Sequence changes in a nanobody against a Mov34/MPN/PAD-1 family protein

The target was a Mov34/MPN/PAD-1 family protein from Kordiimonas, possibly one domain of it. The site posed a mixed chemical problem: greasy isoleucines and tryptophans lay beside lysine and arginine, with glutamates close by. A binder therefore had to bury nonpolar surface without leaving charges unanswered. The binder was a nanobody, a single antibody domain that makes contact mainly through three loops, CDR1 to CDR3.

In this document, effects on binding are inferences from computation, as are the structures; none was observed by experiment.

Target sequence: MARVTIASGLIERLEEHARLWLPKEGCGLLLGNLRGPVTEVVDIAFSGNVTAQDPRKTFEIDPSLIIRLQKEARAGGLQIVGVWHSHPSGVAEPSETDKARSEVAGWVWIITGIQADICTTNAFLVSENDPHSFLPLSDI
Starting nanobody: EVKLVESGGGLVQPGGSLRLSCAASGSISRIYLMGWYRQTPGKQRDLVADIRLDGITDYGDSVKGRFTISRDNTKNTVYLQMNSLKPEDTAVYYCYGLGSFIREYWGQGTQVTVSS

Predicted structure:
């Protein structure tokens, strides 16, 4: 069974960043290692939200960050293992838009719902067999 | 679904030139980066050159000054002009594309052989 570990203190960093971006969605790329069936999430690279759509309801990762991190991973750095973003609605679940946009099987999605100073953060694993199917993960 | 199709490989003498092309087809959303990697047996794929949608280029150190990458965004096609070829340029050359949401695309590869 696939497992995911999340570095200590990472969730707190994500929630702090989500607050800074209100009323817009915050976003970033999860960095880590793939060790057999285990995905180790060890860091976050925060991105500006460069969406051309309503940034309160959608996000887009800056392509410059994507290009840099992918080149660093090829040179032996941490791998891009997933994506983080926040929902100012407070709902820490993938939206239908999130599900439709997901294209990378085996990625980890971490979603922070934030409303009225209350944060809820959940993690999901994208199915190896269906890149639009999200499997909820237990808290780490 | 994006498909990358390479052409232009082959056998050439040292000092010669080749021009590779790669066309992207299919459901074409923005492809933020297109380029070329090369691989010799037992090694990882090394960057040869890439070019962003906005025209910014990057080159591997061993090909700077000899290779030129260019891109026709209206045709979703990238070209690699390879001049002053050396035996150490012998490799399989793979077209590479990076699309939205970190989707990577690879061509099937084309062999370039530089042989005296």
């Amino acid at each position: 069974m696939a497992r995911v570990t999340i570095a200590s203190g990472l969730i707190e960093r994500l929630e702090e960043h989500a607050r800074l971006w209100l009323p817009k969605e915050g976003c970033g790329l999860l960095l880590g290692n793939l060790r057999g069936p285990v995905t180790e999430v060890v860091d976050i690279a925060f991105s500006g939200n460069v969406t051309a759509q309503d940034p309160r309801k959608t996000f887009e990762i800056d392509p410059s960050l994507i290009i840099r991190l992918q080149k660093e991973a090829r040179a032996g750095g941490l791998q891009i293992v997933g994506v983080w973003h926040s929902h100012p609605s407070g709902v820490a679940e993938p939206s239908e838009t999130d599900k439709a946009r997901s294209e990378v099987a085996g990625w980890v999605w971490i979603i922070t719902g934030i409303q009225a100073d209350i944060c809820t953060t959940n993690a999901f694993l994208v199915s190896e067999n269906d890149p639009h199917s999200f499997l909820p993960l237990s808290d780490i | 679904e994006v498909k990358l199709v390479e052409s232009g490989g082959g056998l050439v003498q040292p000092g010669g030139s080749l021009r590779l092309s790669c066309a992207a087809s299919g459901s074409i959303s923005r492809i933020y980066l297109m380029g070329w990697y090369r691989q010799t047996p037992g090694k990882q794929r090394d960057l040869v050159a890439d070019i962003r949608l906005d025209g910014i280029t990057d080159y591997g150190d061993s090909v700077k000054g000899r290779f030129t990458i260019s891109r026709d965004n209206t045709k979703n096609t990238v070209y690699l002009q390879m001049n002053s070829l050396k035996p150490e340029d012998t490799a399989v050359y793979y077209c590479y594309g990076l699309g939205s949401f970190i989707r990577e695309y690879w061509g099937q590869g084309t062999q370039v052989t530089v042989s005296s």

Numbering was sequential along each chain, not an antibody scheme. In the starting model, CDR2 residues D50 and D58 formed salt bridges with target K71. CDR3 residues L98, F101 and I102 covered nonpolar target surface, while E104 paired with target R74. Each mutant was compared with the best design so far, the reference, and replaced it only if predicted to be better.

1. The first mutant carried D50N/D58Y, two substitutions in CDR2. The pair was predicted to be strongly deleterious, and the starting design remained the reference. Both aspartates had formed salt bridges with target K71; with N50 and Y58, no interface could be modelled with confidence. A likely reason is that neither new side chain carried the negative charge that had answered the lysine, though the two effects could not be separated.

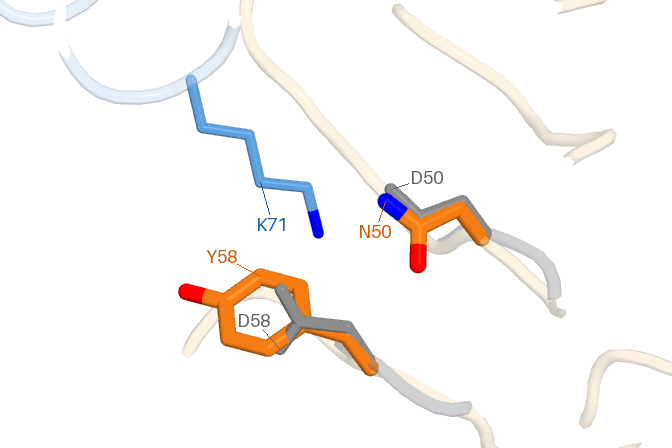
D50N/D58Y near target K71, with the mutant laid onto the earlier design's pose; the old side chains are gray, the new ones orange and the target's residues blue. Throughout, dashed lines are the polar contacts of just the one model drawn; the discussion ignores those that don't recur across predictions.

2. The second mutant joined S100P/F101L at the tip of CDR3. It was predicted to strengthen binding by a large margin, and both substitutions were carried forward. Position 100 had no lasting contact with the target before or after. F101 had covered target F59, R101 and W109; L101 kept all three and added W107, while binder Y32 gained I66. The smaller nonpolar side chain perhaps suited this pocket better, but P100 may have contributed too.

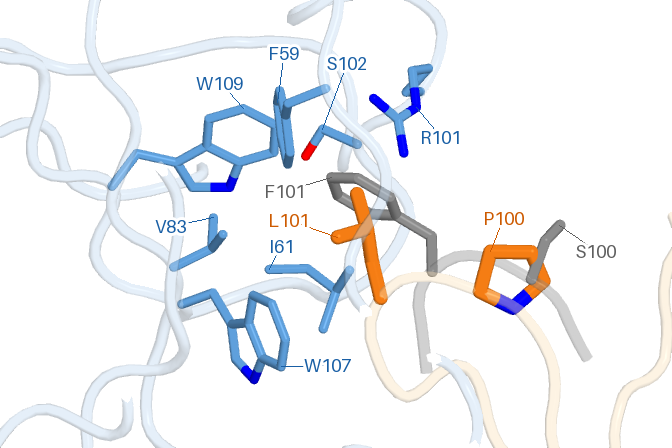
S100P/F101L beside target F59, R101, W107 and W109.

3. R30K in CDR1 was combined with D58R in CDR2. Binding was predicted to be greatly weakened, so the reference stood. R30 had only grazed target E60, whereas D58 held a salt bridge with K71. The mutant gave no reliable interface. R58 would have set positive charge against the target's lysine, which probably contributed to the failure.

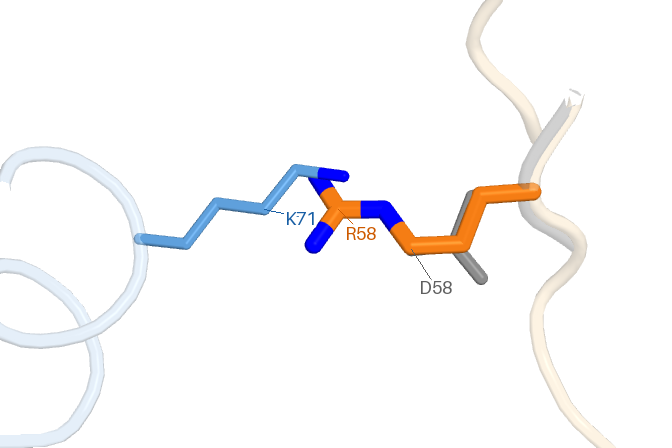
D58R near target K71, with the mutant laid onto the earlier design's pose.

4. Three CDR3 substitutions were made together: Y96A/L101E/I102P. The mutant was predicted to be strongly deleterious and was set aside. A96 lost the hydrogen bond and packing that Y96 had made with target R74. E101 gave up the nonpolar contacts of L101 and came close to target E103, a like charge. P102 still covered I66, I80 and W107 and added L29. Charge repulsion at position 101 was a plausible cause, but the triple did not isolate it.

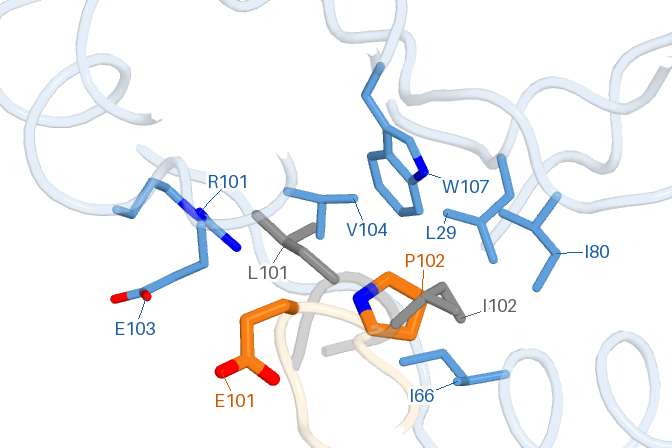
L101E/I102P around target I66, I80, E103 and W107.

5. L101Q was paired with E104T, again in CDR3. This too was predicted to be strongly deleterious, leaving the reference unchanged. Q101 merely brushed target R101, where L101 had covered F59, R101, W107 and W109. T104 lost both the hydrogen bond to Q70 and the salt bridge with R74. The mutant thus surrendered nonpolar and charged contacts at once, and the share of each remained unknown.

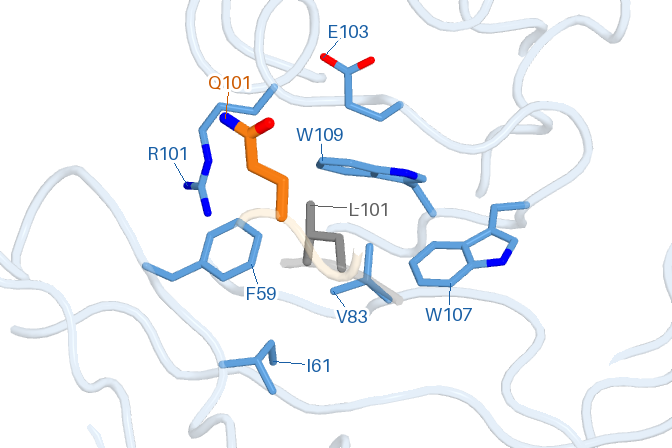
L101Q beside target F59, R101, W107 and W109.

6. The next mutant combined S29V in CDR1 with R52D/D58E in CDR2. It was predicted to be beneficial, by a plain rather than large margin, and all three substitutions entered the reference. V29, like S29, made no lasting contact. D52 retained only a light touch on target I67, which R52 had covered, and E58 preserved the salt bridge with K71. Framework residue Y37 lost its contact with R74. The contacts did not explain the gain; added negative charge near a basic patch might have helped.

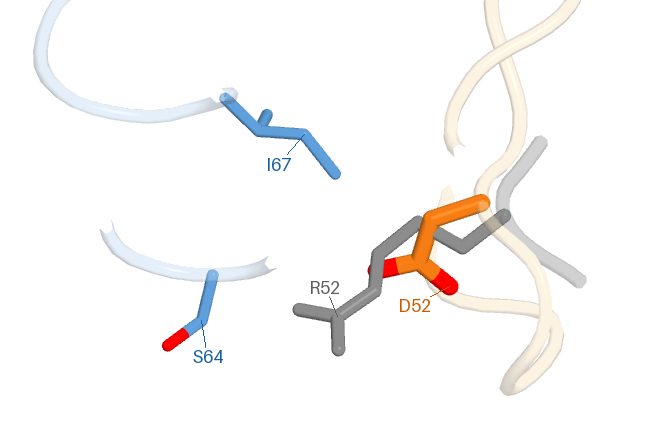
R52D near target S64 and I67.

7. D50N in CDR2 was joined with Y96V/G99P in CDR3. The predicted effect was strongly deleterious, and the reference was kept. D50 had formed a salt bridge with target K71, Y96 had lightly touched Q70 and R74, and G99 had grazed I66. None of these contacts could be placed confidently in the mutant. Loss of the charge at position 50 was one possible cause among three.

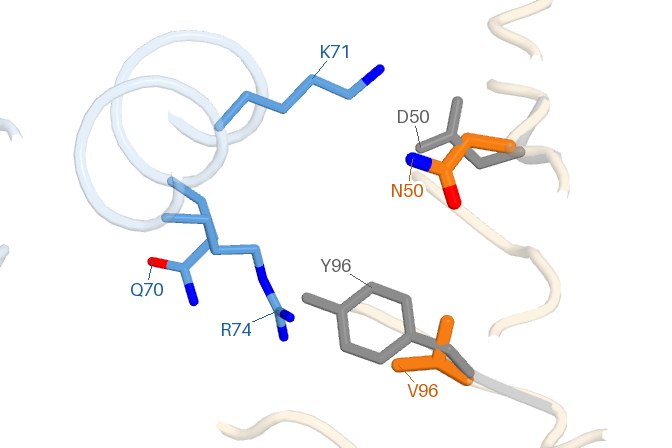
D50N/Y96V near target Q70, K71 and R74, with the mutant laid onto the earlier design's pose.

8. Y96Q was tested alone in CDR3. It was predicted to weaken binding, though less severely than the preceding mutant, and was not adopted. Y96 had made slight contact with target Q70 and R74; Q96 kept only the touch on R74. Glutamine is polar but lacks an aromatic ring, so the loss of that ring's surface may account for the result.

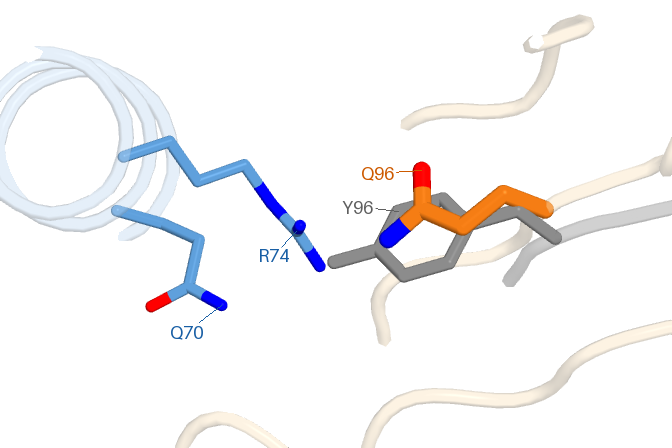
Y96Q near target Q70 and R74.

9. Y32N in CDR1 accompanied R103L in CDR3. The double mutant was predicted to be strongly deleterious, and the reference persisted. N32 still met target P63 but lost the hydrogen bond to E60 and the contact with I66. L103 stayed against target E103 without the salt bridge that binder R103 had formed. Lost aromatic surface and lost charge pairing could each have contributed.

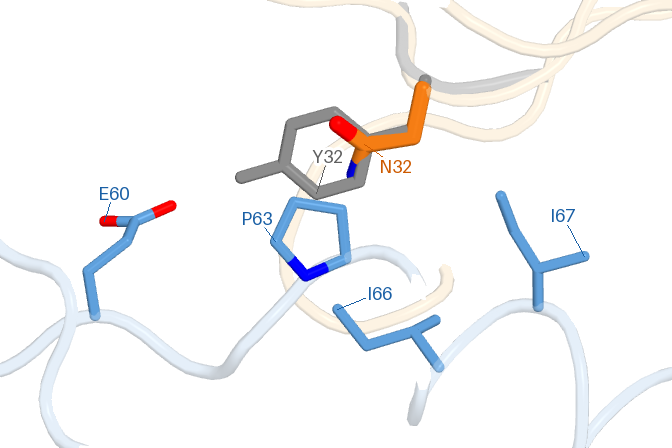
Y32N near target E60, P63 and I66.

10. L33F in CDR1 was combined with L98F/G99S in CDR3. Binding was predicted to be far weaker, and none of the substitutions was retained. F33 extended its contacts from target I67 to Q70 and K71, but F98 lost I67. Elsewhere, Y32 lost its hydrogen bond to E60 and L101 lost F59 and R101. The larger aromatic side chains may have disturbed neighbouring contacts, so local gains did not translate into a better prediction.

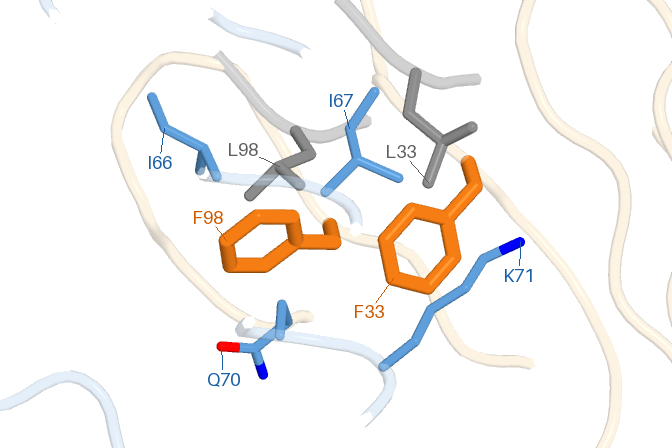
L33F/L98F near target I66, I67, Q70 and K71.

11. E58Q in CDR2 was paired with Y96F in CDR3. The mutant was predicted to be strongly deleterious, and the reference did not change. Q58 still lay against target K71 but could not form the salt bridge made by E58. F96 kept the same light contacts with Q70 and R74 as Y96, while E104 lost its hydrogen bond to Q70. The missing charge at position 58 was a reasonable suspect, not an isolated cause.

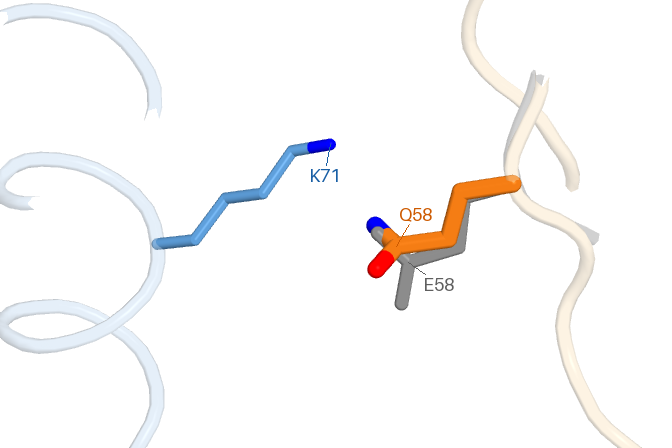
E58Q near target K71.

12. L101V was a single substitution in CDR3. Even this modest change was predicted to be strongly deleterious, and L101 was retained. L101 had covered target F59, R101, W107 and W109. V101 only grazed R101, V104 and W107, losing F59 and W109 altogether. Because nothing else was altered, the result could be assigned to this position: valine was nonpolar but probably too short to fill the space.

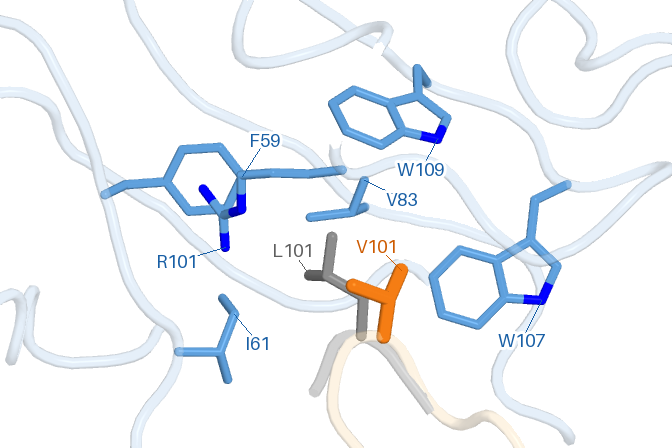
L101V beside target F59, R101, W107 and W109.

13. L98F/L101F placed two phenylalanines in CDR3. The pair was predicted to weaken binding greatly, and both leucines stayed in the reference. F98 preserved the contacts with target I66, I67 and Q70, whereas F101 lost F59. Y32 also lost its hydrogen bond to E60, and binder R103 no longer lay against target E103. Greater aromatic bulk may have fitted poorly, although the contacts did not show which substitution mattered more.

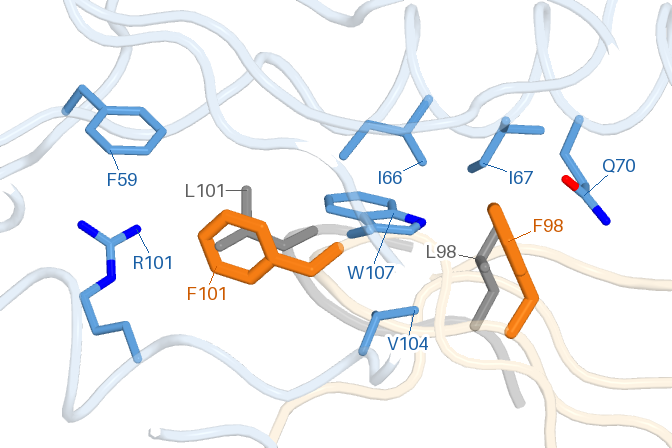
L98F/L101F near target F59, I66, I67, R101 and W107.

14. I102A was tested alone in CDR3. It was predicted to be beneficial, again by a plain margin, and A102 became part of the reference. A102 kept target I80 and W107 but lost I66, and E104 lost its hydrogen bond to Q70 and salt bridge with R74. In exchange, L33 gained K71, while framework residues Y37 and L47 gained R74. In the new reference, D50 and E58 formed salt bridges with both K71 and R74. These contacts may have outweighed those lost, but the contacts alone did not prove it.

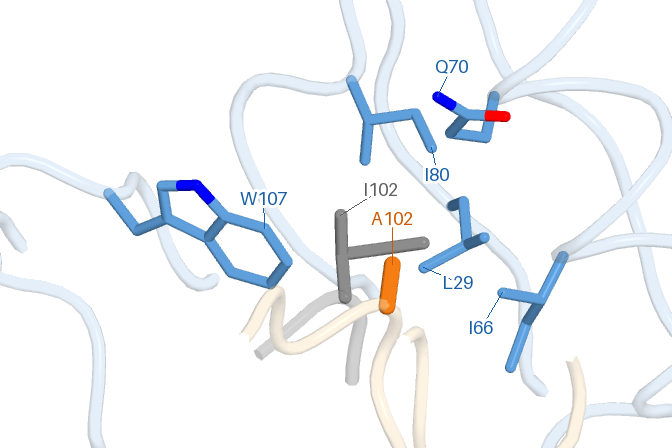
I102A near target I66, I80 and W107.

15. L33A was a single substitution in CDR1. It was predicted to be strongly deleterious, and L33 was kept. A33 still touched target I67 but lost K71. Further off, L47 and E58 lost their contacts with R74, and Y96 lost its hydrogen bond to Q70, although E104 regained one there. The small side chain probably left too little nonpolar surface at this position.

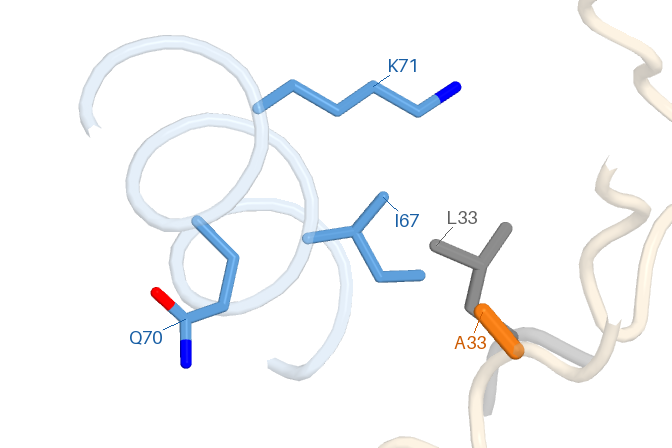
L33A near target I67, Q70 and K71.

16. Y32M in CDR1, E58D in CDR2 and A102I in CDR3 were made together. The mutant was predicted to be strongly deleterious, so the reference was unaltered. M32 lost target I67, and D58 kept K71 but not R74. I102 recovered L29 and I66, and E104 recovered its contacts with Q70 and R74. L33, L47 and D50 meanwhile each lost a contact with K71 or R74. The shorter acid at position 58 may have reached less well, but the three effects remained entangled.

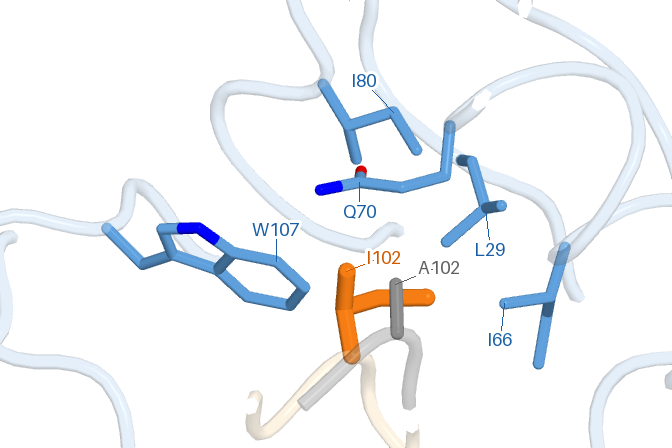
A102I near target L29, I66, I80 and W107.

17. E104Q was tested alone in CDR3. Its predicted effect was neutral, and the reference was retained. Both E104 and Q104 only grazed target Q70, although Y96 lost its hydrogen bond to the same residue. E104 had no salt bridge in this reference, which may explain why removing its charge cost little.

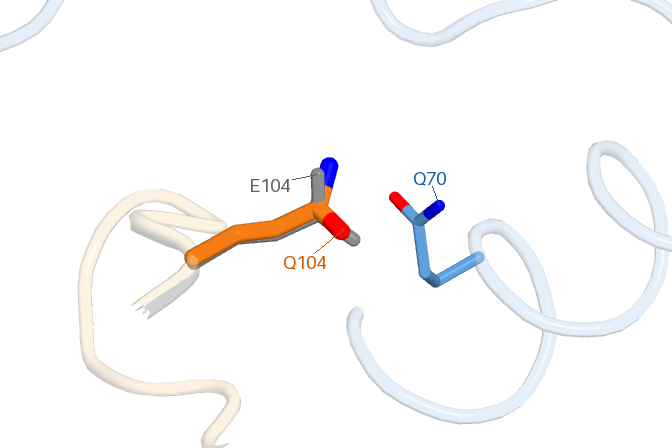
E104Q near target Q70.

18. The last mutant combined Y32I in CDR1, E58D in CDR2 and L101Y in CDR3. It was predicted to be strongly deleterious and was not carried forward. I32 kept target P63, I66 and I67. D58 lost R74 while holding K71, and Y101 exchanged W109 for W107 and added a hydrogen bond to R101. L33, L47 and D50 also lost contacts around K71 and R74. The extra polar contacts evidently did not compensate in the prediction, but no single substitution could be blamed.

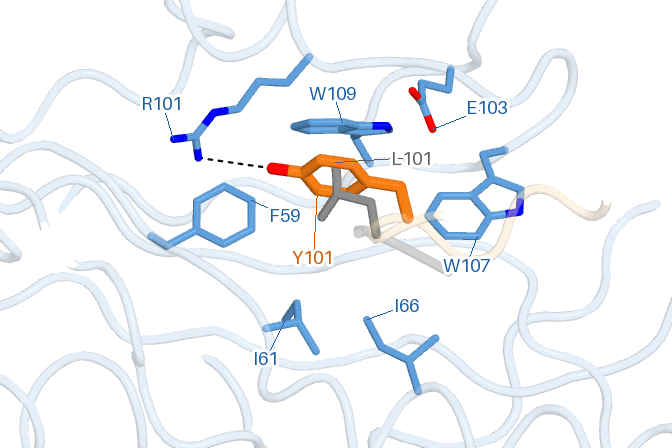
L101Y near target F59, R101, W107 and W109.

The best design overall was therefore the mutant from paragraph 14. It carried S29V/R52D/D58E/S100P/F101L/I102A relative to the start and was predicted to bind far more strongly.

Final nanobody: EVKLVESGGGLVQPGGSLRLSCAASGSIVRIYLMGWYRQTPGKQRDLVADIDLDGITEYGDSVKGRFTISRDNTKNTVYLQMNSLKPEDTAVYYCYGLGPLAREYWGQGTQVTVSS

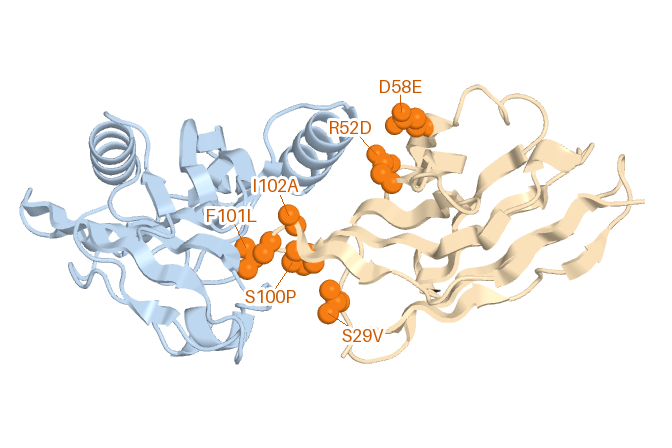
The whole final complex, with the target pale blue, the binder pale orange and the side chains that differ from the start shown as orange spheres.

What this target wants from a binder, as far as the predictions go, is a nonpolar CDR3 flanked by negative charge. Position 101 carried much of the interface beside target F59, R101 and W109. Leucine was favored there: valine failed alone, while acidic, polar and aromatic replacements fared badly in combinations. Position 102 favored small alanine over isoleucine in a direct test. At position 98, leucine was the safer choice, since phenylalanine appeared only in losing combinations.

Near target K71 and R74, the predictions favored acids at positions 50 and 58. Neutral or basic replacements there always accompanied large losses, though never alone. Glutamate at 58 arrived in a beneficial triple, and returning to aspartate occurred only in deleterious ones, so its advantage over aspartate was suggested, not isolated.

In CDR1, L33 needed its nonpolar bulk, as alanine showed alone; phenylalanine was tried only in a losing triple. Tyrosine was the prudent choice at 32, where it met P63, I66 and I67, but its replacements were never tested singly. Y96 was favored over glutamine. R103 suited target E103 by charge, though its loss was tested only alongside Y32N. Position 104 tolerated glutamine in the final setting. The main things to avoid were positive charge facing K71, negative charge facing target E103, and a short or polar side chain at position 101.